# Replacing residues in a minibinder against an ASCH domain protein

The target is an ASCH domain-containing protein from Leptotrichiaceae.

Target sequence: MNINQIIETYLKSLSEEERENTHIERYSFGNTTEMEDELALLVAKGEKKATTSLLALYDPDNERIPEKGDLNIILDSKGNEVCVTRNTRIYSVPFREVSENHAFMEGEGDKSLDYWRKVHIKFFKEEFGDKFNEDMEVLCEEFELVKL

Starting minibinder: MVKVEVEPVEDFGRPSYRITLRDVDTGEEVTVIVPPYYVDAAGRPPLRIRNARARRLLRKALQ

Structure prediction before any mutation:
């Protein structure tokens, strides 16, 4: 699959102003090579349509926060470009208030909220240690695959 | 020891940086391409890089 062609084709469908203002970023999901590969595949299959990050990860004075319309090039653990998504909805809530629908959209395991919570508590504790608690705000990004 | 390489590149006609992080003790390596605002005035990436493995390696490199 040619990621450059997917992005160029999508950008070509936009006005010049929209094209110039469209943010493009590369990243992977997860904190291990195994998780990065597994989650990238779920996105490419259309089963993962959302992601969650701690809002504290961003410093709004110095860093851009993800927005609706952003293009994302999803990477595997080796940095290979797997697919392209476009953000369709962005919102924040406390971690403990993440919904069953969001967990379903994340597409992990059995897609249940219980599974999602178990995995993400583990993930955020690994990333933030004892600073993580369930009252912290998370950024929920919903996205859809971009196809030719 | 984590080695950090930052190289200016062009990505979709836009200035960007390629950041390569390699832990020479474990052999772990991560390469990412990021927008310019991820690199500070000294040419170094901030600790808040979005890729979690890159962020962990970068924290180790800056300790």
């Amino acid at each position: 699959m040619n990621i450059n062609q997917i992005i160029e084709t999508y950008l070509k469908s936009l006005s010049e102003e929209e094209r110039e203002n469209t943010h493009i970023e590369r990243y992977s999901f997860g904190n291990t090579t195994e998780m990065e590969d597994e989650l990238a595949l779920l996105v490419a299959k259309g089963e993962k349509k959302a992601t969650t990050s701690l809002l504290a990860l961003y410093d709004p004075d110095n860093e851009r926060i993800p927005e609706k319309g952003d293009l994302n090039i999803i990477l595997d653990s080796k940095g290979n470009e797997v697919c392209v998504t476009r953000n369709t909805r962005i919102y924040s809530v406390p971690f403990r208030e993440v919904s069953e629908n969001h967990a379903f959209m994340e597409g992990e395991g059995d897609k249940s909220l219980d599974y999602w919570r178990k995995v993400h508590i583990k993930f955020f504790k690994e990333e933030f240690g004892d600073k993580f608690n369930e009252d912290m705000e998370v950024l929920c990004e919903e996205f859809e695959l971009v196809k030719l | 020891m984590v080695k950090v390489e930052v190289e200016p590149v062009e990505d979709f006609g836009r200035p960007s940086y390629r950041i390569t992080l390699r832990d020479v003790d474990t052999g772990e390596e991560v390469t990412v391409i990021v927008p310019p605002y991820y690199v500070d005035a000294a040419g170094r990436p901030p600790l808040r890089i979005r890729n979690a493995r890159a962020r962990r390696l970068l924290r180790k490199a800056l300790q």

Structures and outcomes here are computed, not measured, with each effect reflecting how a prediction model rates the interface.

## The arginine-rich loop and helix

The first variant, R48K, is predicted to be neutral. In a binder loop, R48 lies against target L57, Y58 and E63 and forms a salt bridge with that glutamate. Lysine gives up the bridge but stays against L57 and hydrogen bonds to the backbone of target A56, apparently an even trade. The starting design remains the parent sequence, the best so far, which changes only when a variant improves on it.

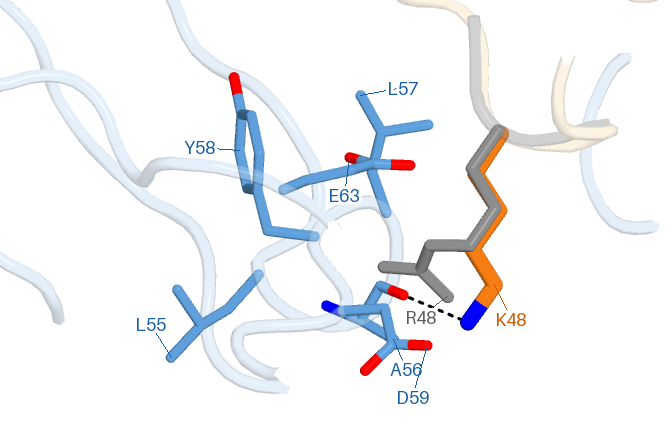
R48K near target A56, L57, Y58 and E63, with the old side chain in gray, the new one in orange and target residues in blue. In every panel, a dashed line is a polar contact in that particular model; the text goes by what most predictions agree on, which may be fewer bonds.

With R50S, further along that loop, the modelled interface deteriorates. The arginine rests on target E25 and Y27 and pairs its charge with E141. Serine still touches Y27 and hydrogen bonds to the backbone of target R26, but it is short and uncharged. Losing the E141 bridge is a likely cost, though binder R48 also loses its bridge to target E63.

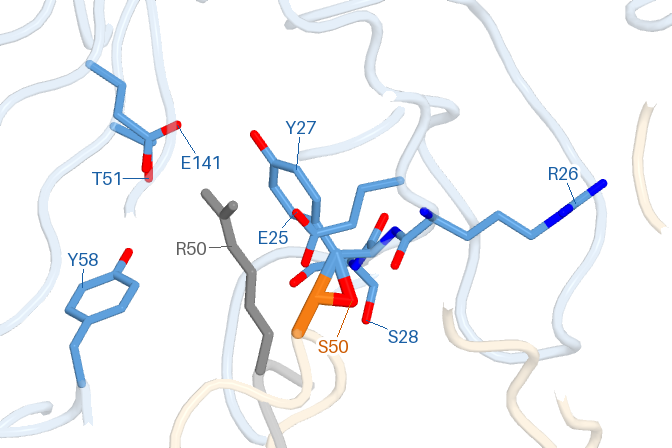
R50S among target E25, R26, Y27 and E141.

R59P, in the binder's helix, makes the design less likely to bind, by the model. R59 only grazes target E127, and proline has no lasting contact, so little is lost directly. Proline lacks the backbone NH that a helix uses for hydrogen bonding, which suggests that the harm is to the binder's own structure.

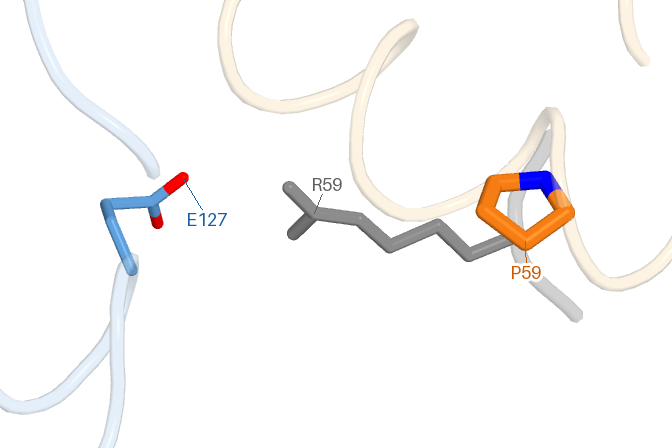
R59P beside target E127.

## Aromatic loop residues and the start of the helix

The loop replacement F12Y leaves the modelled interface about as good as before. Binder F12 sits on a largely hydrophobic patch formed by target N4, I7, I24 and I73. Tyrosine keeps all these neighbours except I24, so its ring seems to do much the same job, with no evident benefit from the hydroxyl.

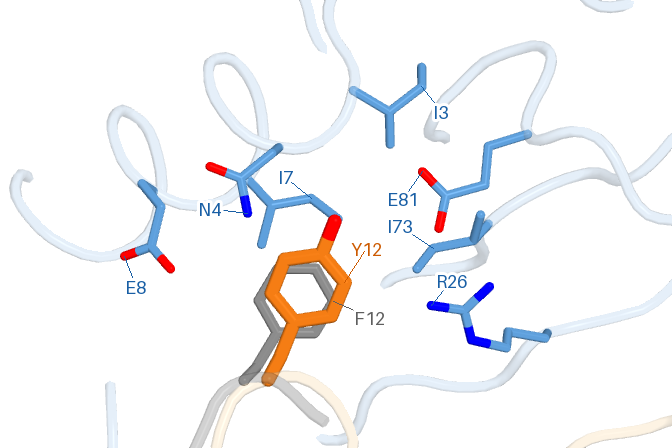
F12Y with target N4, I7 and I73.

Y37S, in another binder loop, is also predicted to be neutral. The tyrosine hydrogen bonds to target H23 and leans on H23 and R64, whereas serine makes no consistent contact. Those interactions therefore appear dispensable here: a contact can be visible in a structure and still contribute little.

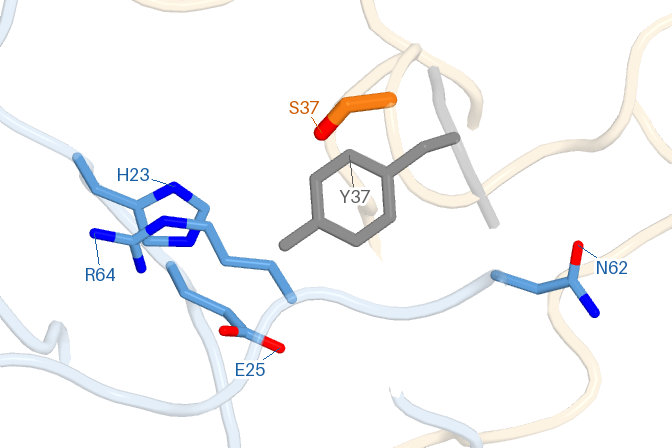
Y37S near target H23, E25 and R64.

In the helix, R53D is predicted to be deleterious. Binder R53 runs along target N31, T32 and T33, forms a salt bridge with E36 and hydrogen bonds to the backbone of S77. Aspartate loses all of this and places a negative charge near E36. Lost contacts and repulsion probably both matter, and this variant cannot separate them.

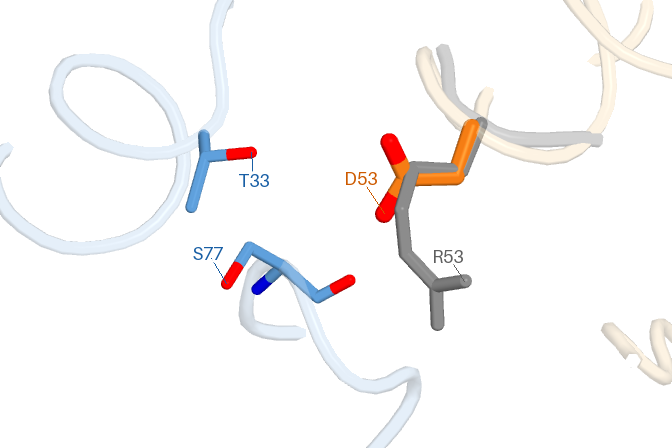
R53D near target T33 and S77, with the old binder laid onto the new pose.

Next door, A52H makes the design neither more nor less likely to bind, by the model. Histidine preserves the alanine's contact with target N31 and extends to F123, while binder R53 slips off N31. There seems to be room for a larger side chain, but filling it this way brings no net gain.

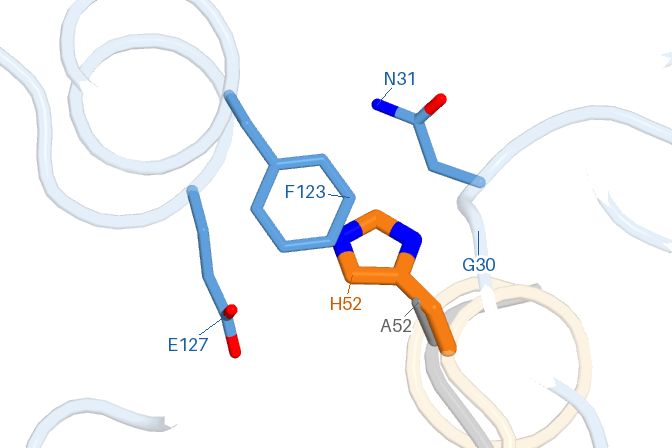
A52H with target G30, N31, F123 and E127.

## The target's hydrophobic surface and E127

I33W, in the binder's third strand, is predicted to be neutral. Isoleucine only brushes target R26, while the broad tryptophan ring covers R26 and L75. Other contacts rearrange too: binder R50 gains a salt bridge with target E25, and binder Y38 lets go of that residue. The gains and losses may simply cancel.

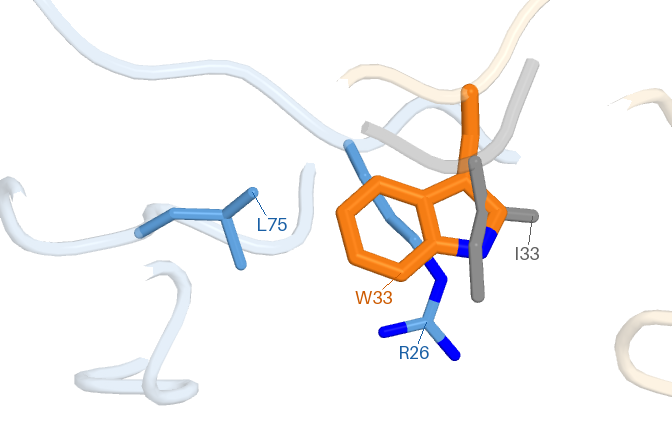
I33W next to target R26 and L75.

The variant F12S is less likely to bind, by the model. In place of a ring lying on target N4, I7, I24 and I73, the binder offers a small polar group that scarcely reaches N4. Since tyrosine is tolerated here and serine is not, the patch probably needs a bulky side chain to cover its isoleucines.

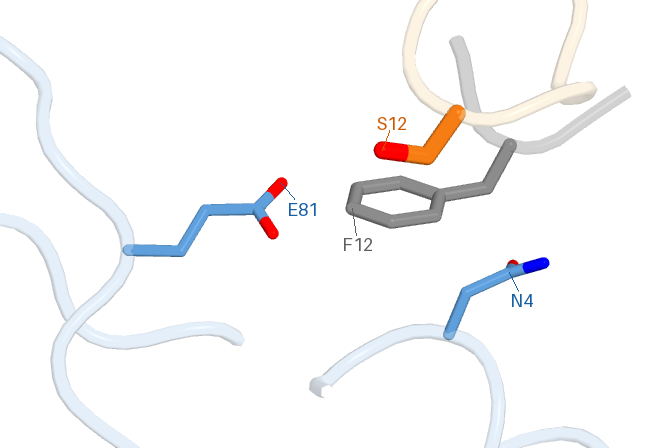
F12S near target N4 and E81, with the old binder superimposed on the new pose.

Back in the helix, R59Q leaves the modelled interface essentially level. Glutamine drops the arginine's faint contact with target E127, and binder Y38 no longer rests on target E25. Both changes also occur with R59P, which strengthens the inference that proline does its damage through the helix backbone. The parent sequence is still the starting design.

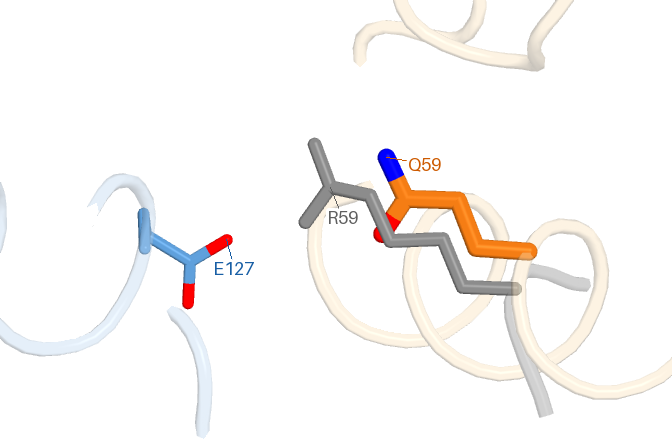
R59Q beside target E127.

## The binder's loops

With P46R, the modelled interface improves, and this variant becomes the parent sequence. The loop proline makes only glancing contact with target E63, whereas arginine settles against target N62. Binder Y37 and Y38 now touch E63, Y38 leaves target E25, and binder P35 comes to rest on E25. A long, positive side chain plausibly suits this polar, partly acidic target loop, although removing proline may also help by freeing the binder's backbone.

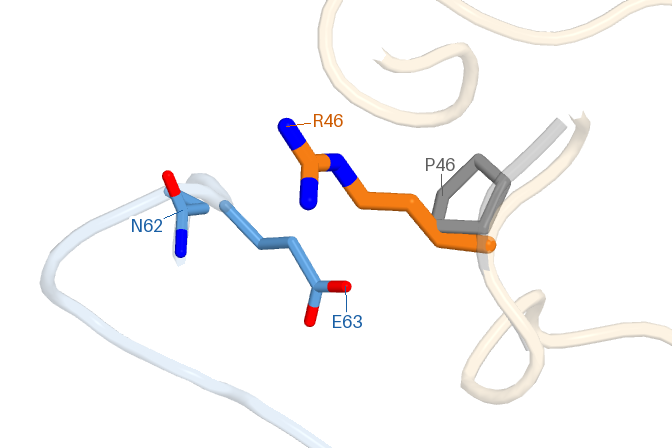
P46R with target N62 and E63.

T26D is predicted to be neutral and is not carried forward. Neither threonine nor aspartate at this binder loop position holds any contact with the target. Elsewhere, target E25 gains a hydrogen bond from binder Y38 and loses a salt bridge with binder R50. The added charge is probably too remote to matter.

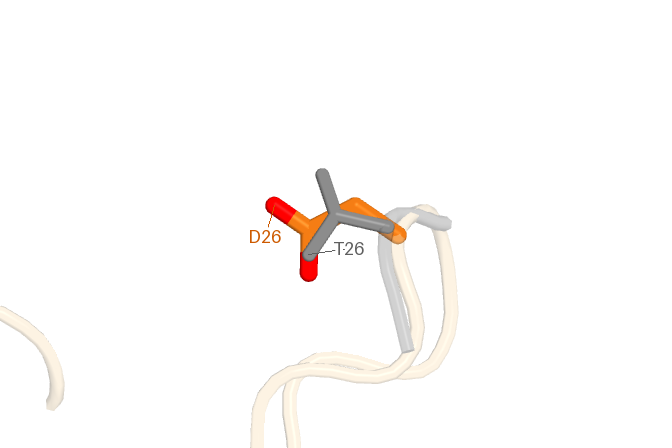
T26D, with no target residue close enough to be drawn.

N51K makes the design far more likely to bind, by the model, and joins P46R in the parent sequence. Lysine retains the loop asparagine's hydrogen bond to target S28 and adds a salt bridge with target E36. Binder Y37 and Y38 also move off target E63 and hydrogen bond to E25. The simplest reading is that lysine supplies a complementary charge without sacrificing the existing bond, perhaps with help from the tyrosines.

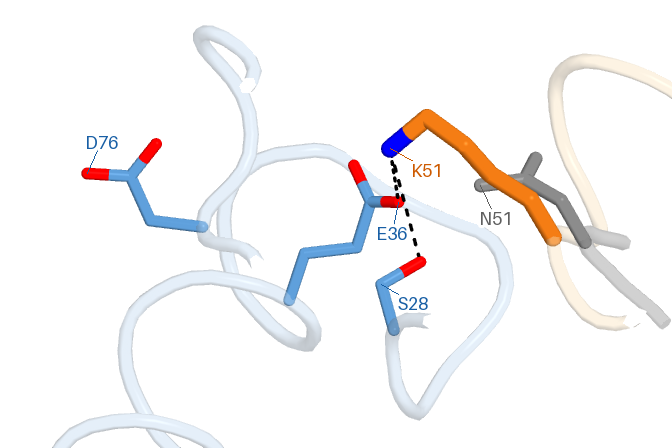
N51K among target S28, E36 and D76.

At the neighbouring position, R50M makes the modelled interface deteriorate sharply. In the parent sequence, binder R50 lies on target Y27, bridges to E141 and shares a backbone-to-backbone hydrogen bond with S28. Methionine holds none of these, the binder shifts on the target, and binder K51 loses its bond to S28. With both a short polar and a long nonpolar replacement disfavored, arginine's charged tip looks important. The two come from different parent sequences, so their severities are not directly comparable.

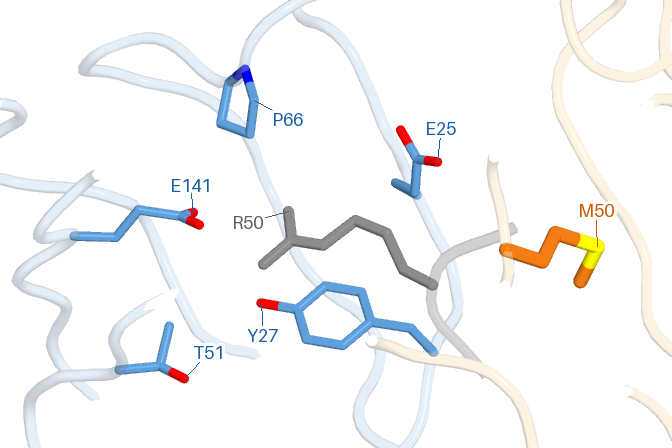
R50M near target E25, Y27 and E141.

## Along the binder from strands to helix

D11K, in the binder's first strand, is predicted to be strongly deleterious. Aspartate forms a salt bridge with target R26, and lysine instead brings a like charge close to that arginine. It does find a new partner in target E81, but this evidently fails to compensate. Whether positive charge helps seems to depend on the particular residue it faces.

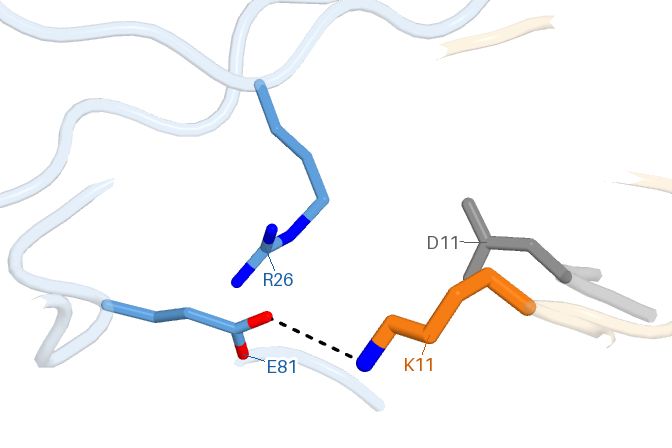
D11K with target R26 and E81.

The third-strand variant V32A is far less likely to bind, by the model. Valine only skims target R26 and L75, and alanine has no steady partner, so direct contacts do not explain so large an effect. Binder I33 also loses its contact with R26, and binder R48 its bridge to target E63. Valine favors strands more than alanine does and may be supporting the fold that positions these residues.

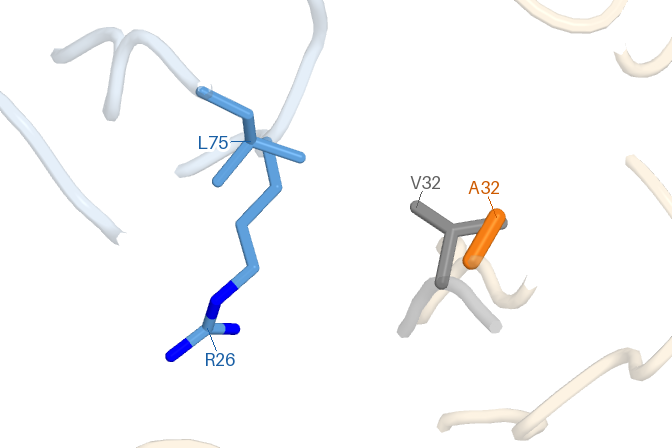
V32A near target R26 and L75.

Just beyond that strand, P35G causes the modelled interface to deteriorate greatly. The proline ring nestles against target H23 and E25, which glycine does not do. Binder Y37 loses its hydrogen bonds to both, and binder Y38 moves from E25 toward target N62 and E63. Proline probably provides both a contact surface and the stiffness that aims this loop's tyrosines.

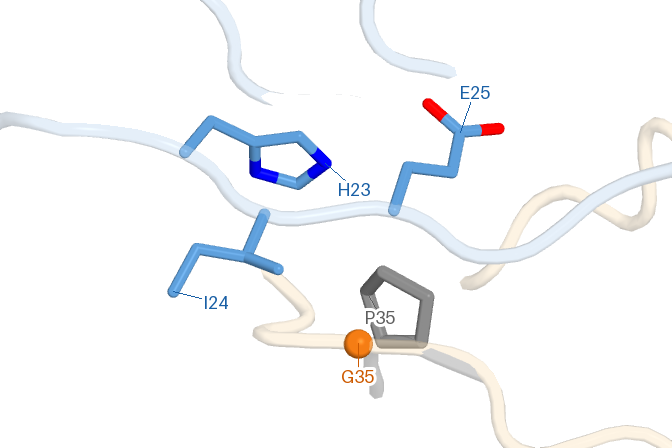
P35G alongside target H23, I24 and E25.

R55P, within the helix, is predicted to be highly deleterious. Binder R55 forms a salt bridge with target E127, whereas proline sits in a shifted complex, only just reaching target S28, E36 and L75. Distant contacts go too, including binder F12 with target I73 and binder Y37 with target H23. The missing bridge, a distorted helix or both could be responsible.

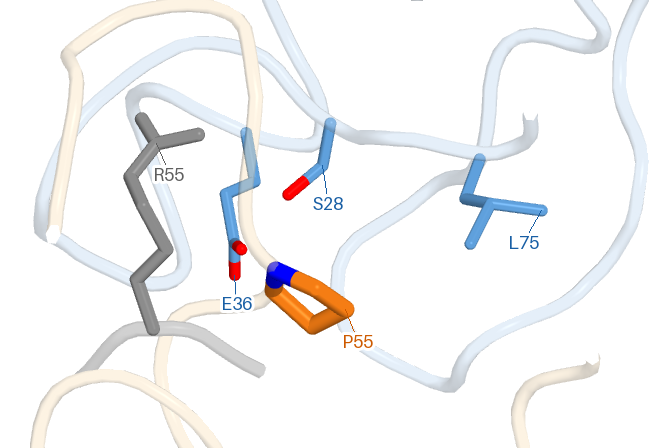
R55P near target S28, E36 and L75, with the old binder overlaid on the new pose.

## What this target wants from a binder

The best design carries P46R and N51K. It is far more likely to bind than the starting design, by the model, and its interface is predicted with confidence.

Final minibinder: MVKVEVEPVEDFGRPSYRITLRDVDTGEEVTVIVPPYYVDAAGRPRLRIRKARARRLLRKALQ

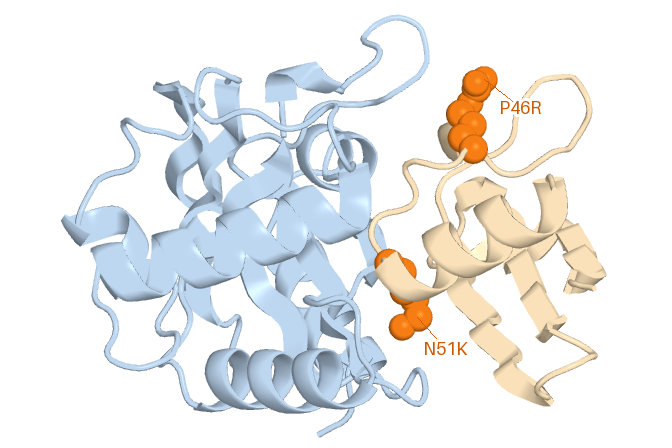
The whole final complex, with the target in pale blue, the binder in pale orange and the side chains that differ from the start as orange spheres.

The predictions favor long, positive side chains facing the target's glutamates. Binder R50 pairs with target E141, binder K51 and R53 with target E36, and binder R55 with target E127, though the value of that last bridge is never isolated. They also favor arginine at binder position 46, which hydrogen bonds to target N62 in the final complex, while position 48 accepts arginine or lysine. Opposite target R26 the preference reverses, and the acidic binder D11 is favored.

Shape matters alongside charge. The model favors an aromatic ring at binder position 12 over the target's isoleucine patch, proline at 35 against target H23 and E25, and valine at 32, probably for structural support. Binder R14 hydrogen bonds to the backbone of target R19 and T22, but no variant tests its importance.

The changes to avoid, by these predictions, are charge reversal at binder positions 11 and 53, loss of arginine at 50, smaller side chains at 12, 32 and 35, and proline in the helix at 55 or 59. Extra bulk at 33 or 52 adds contacts without a predicted benefit, and positions 26, 37 and 59 tolerate the polar replacements tried there.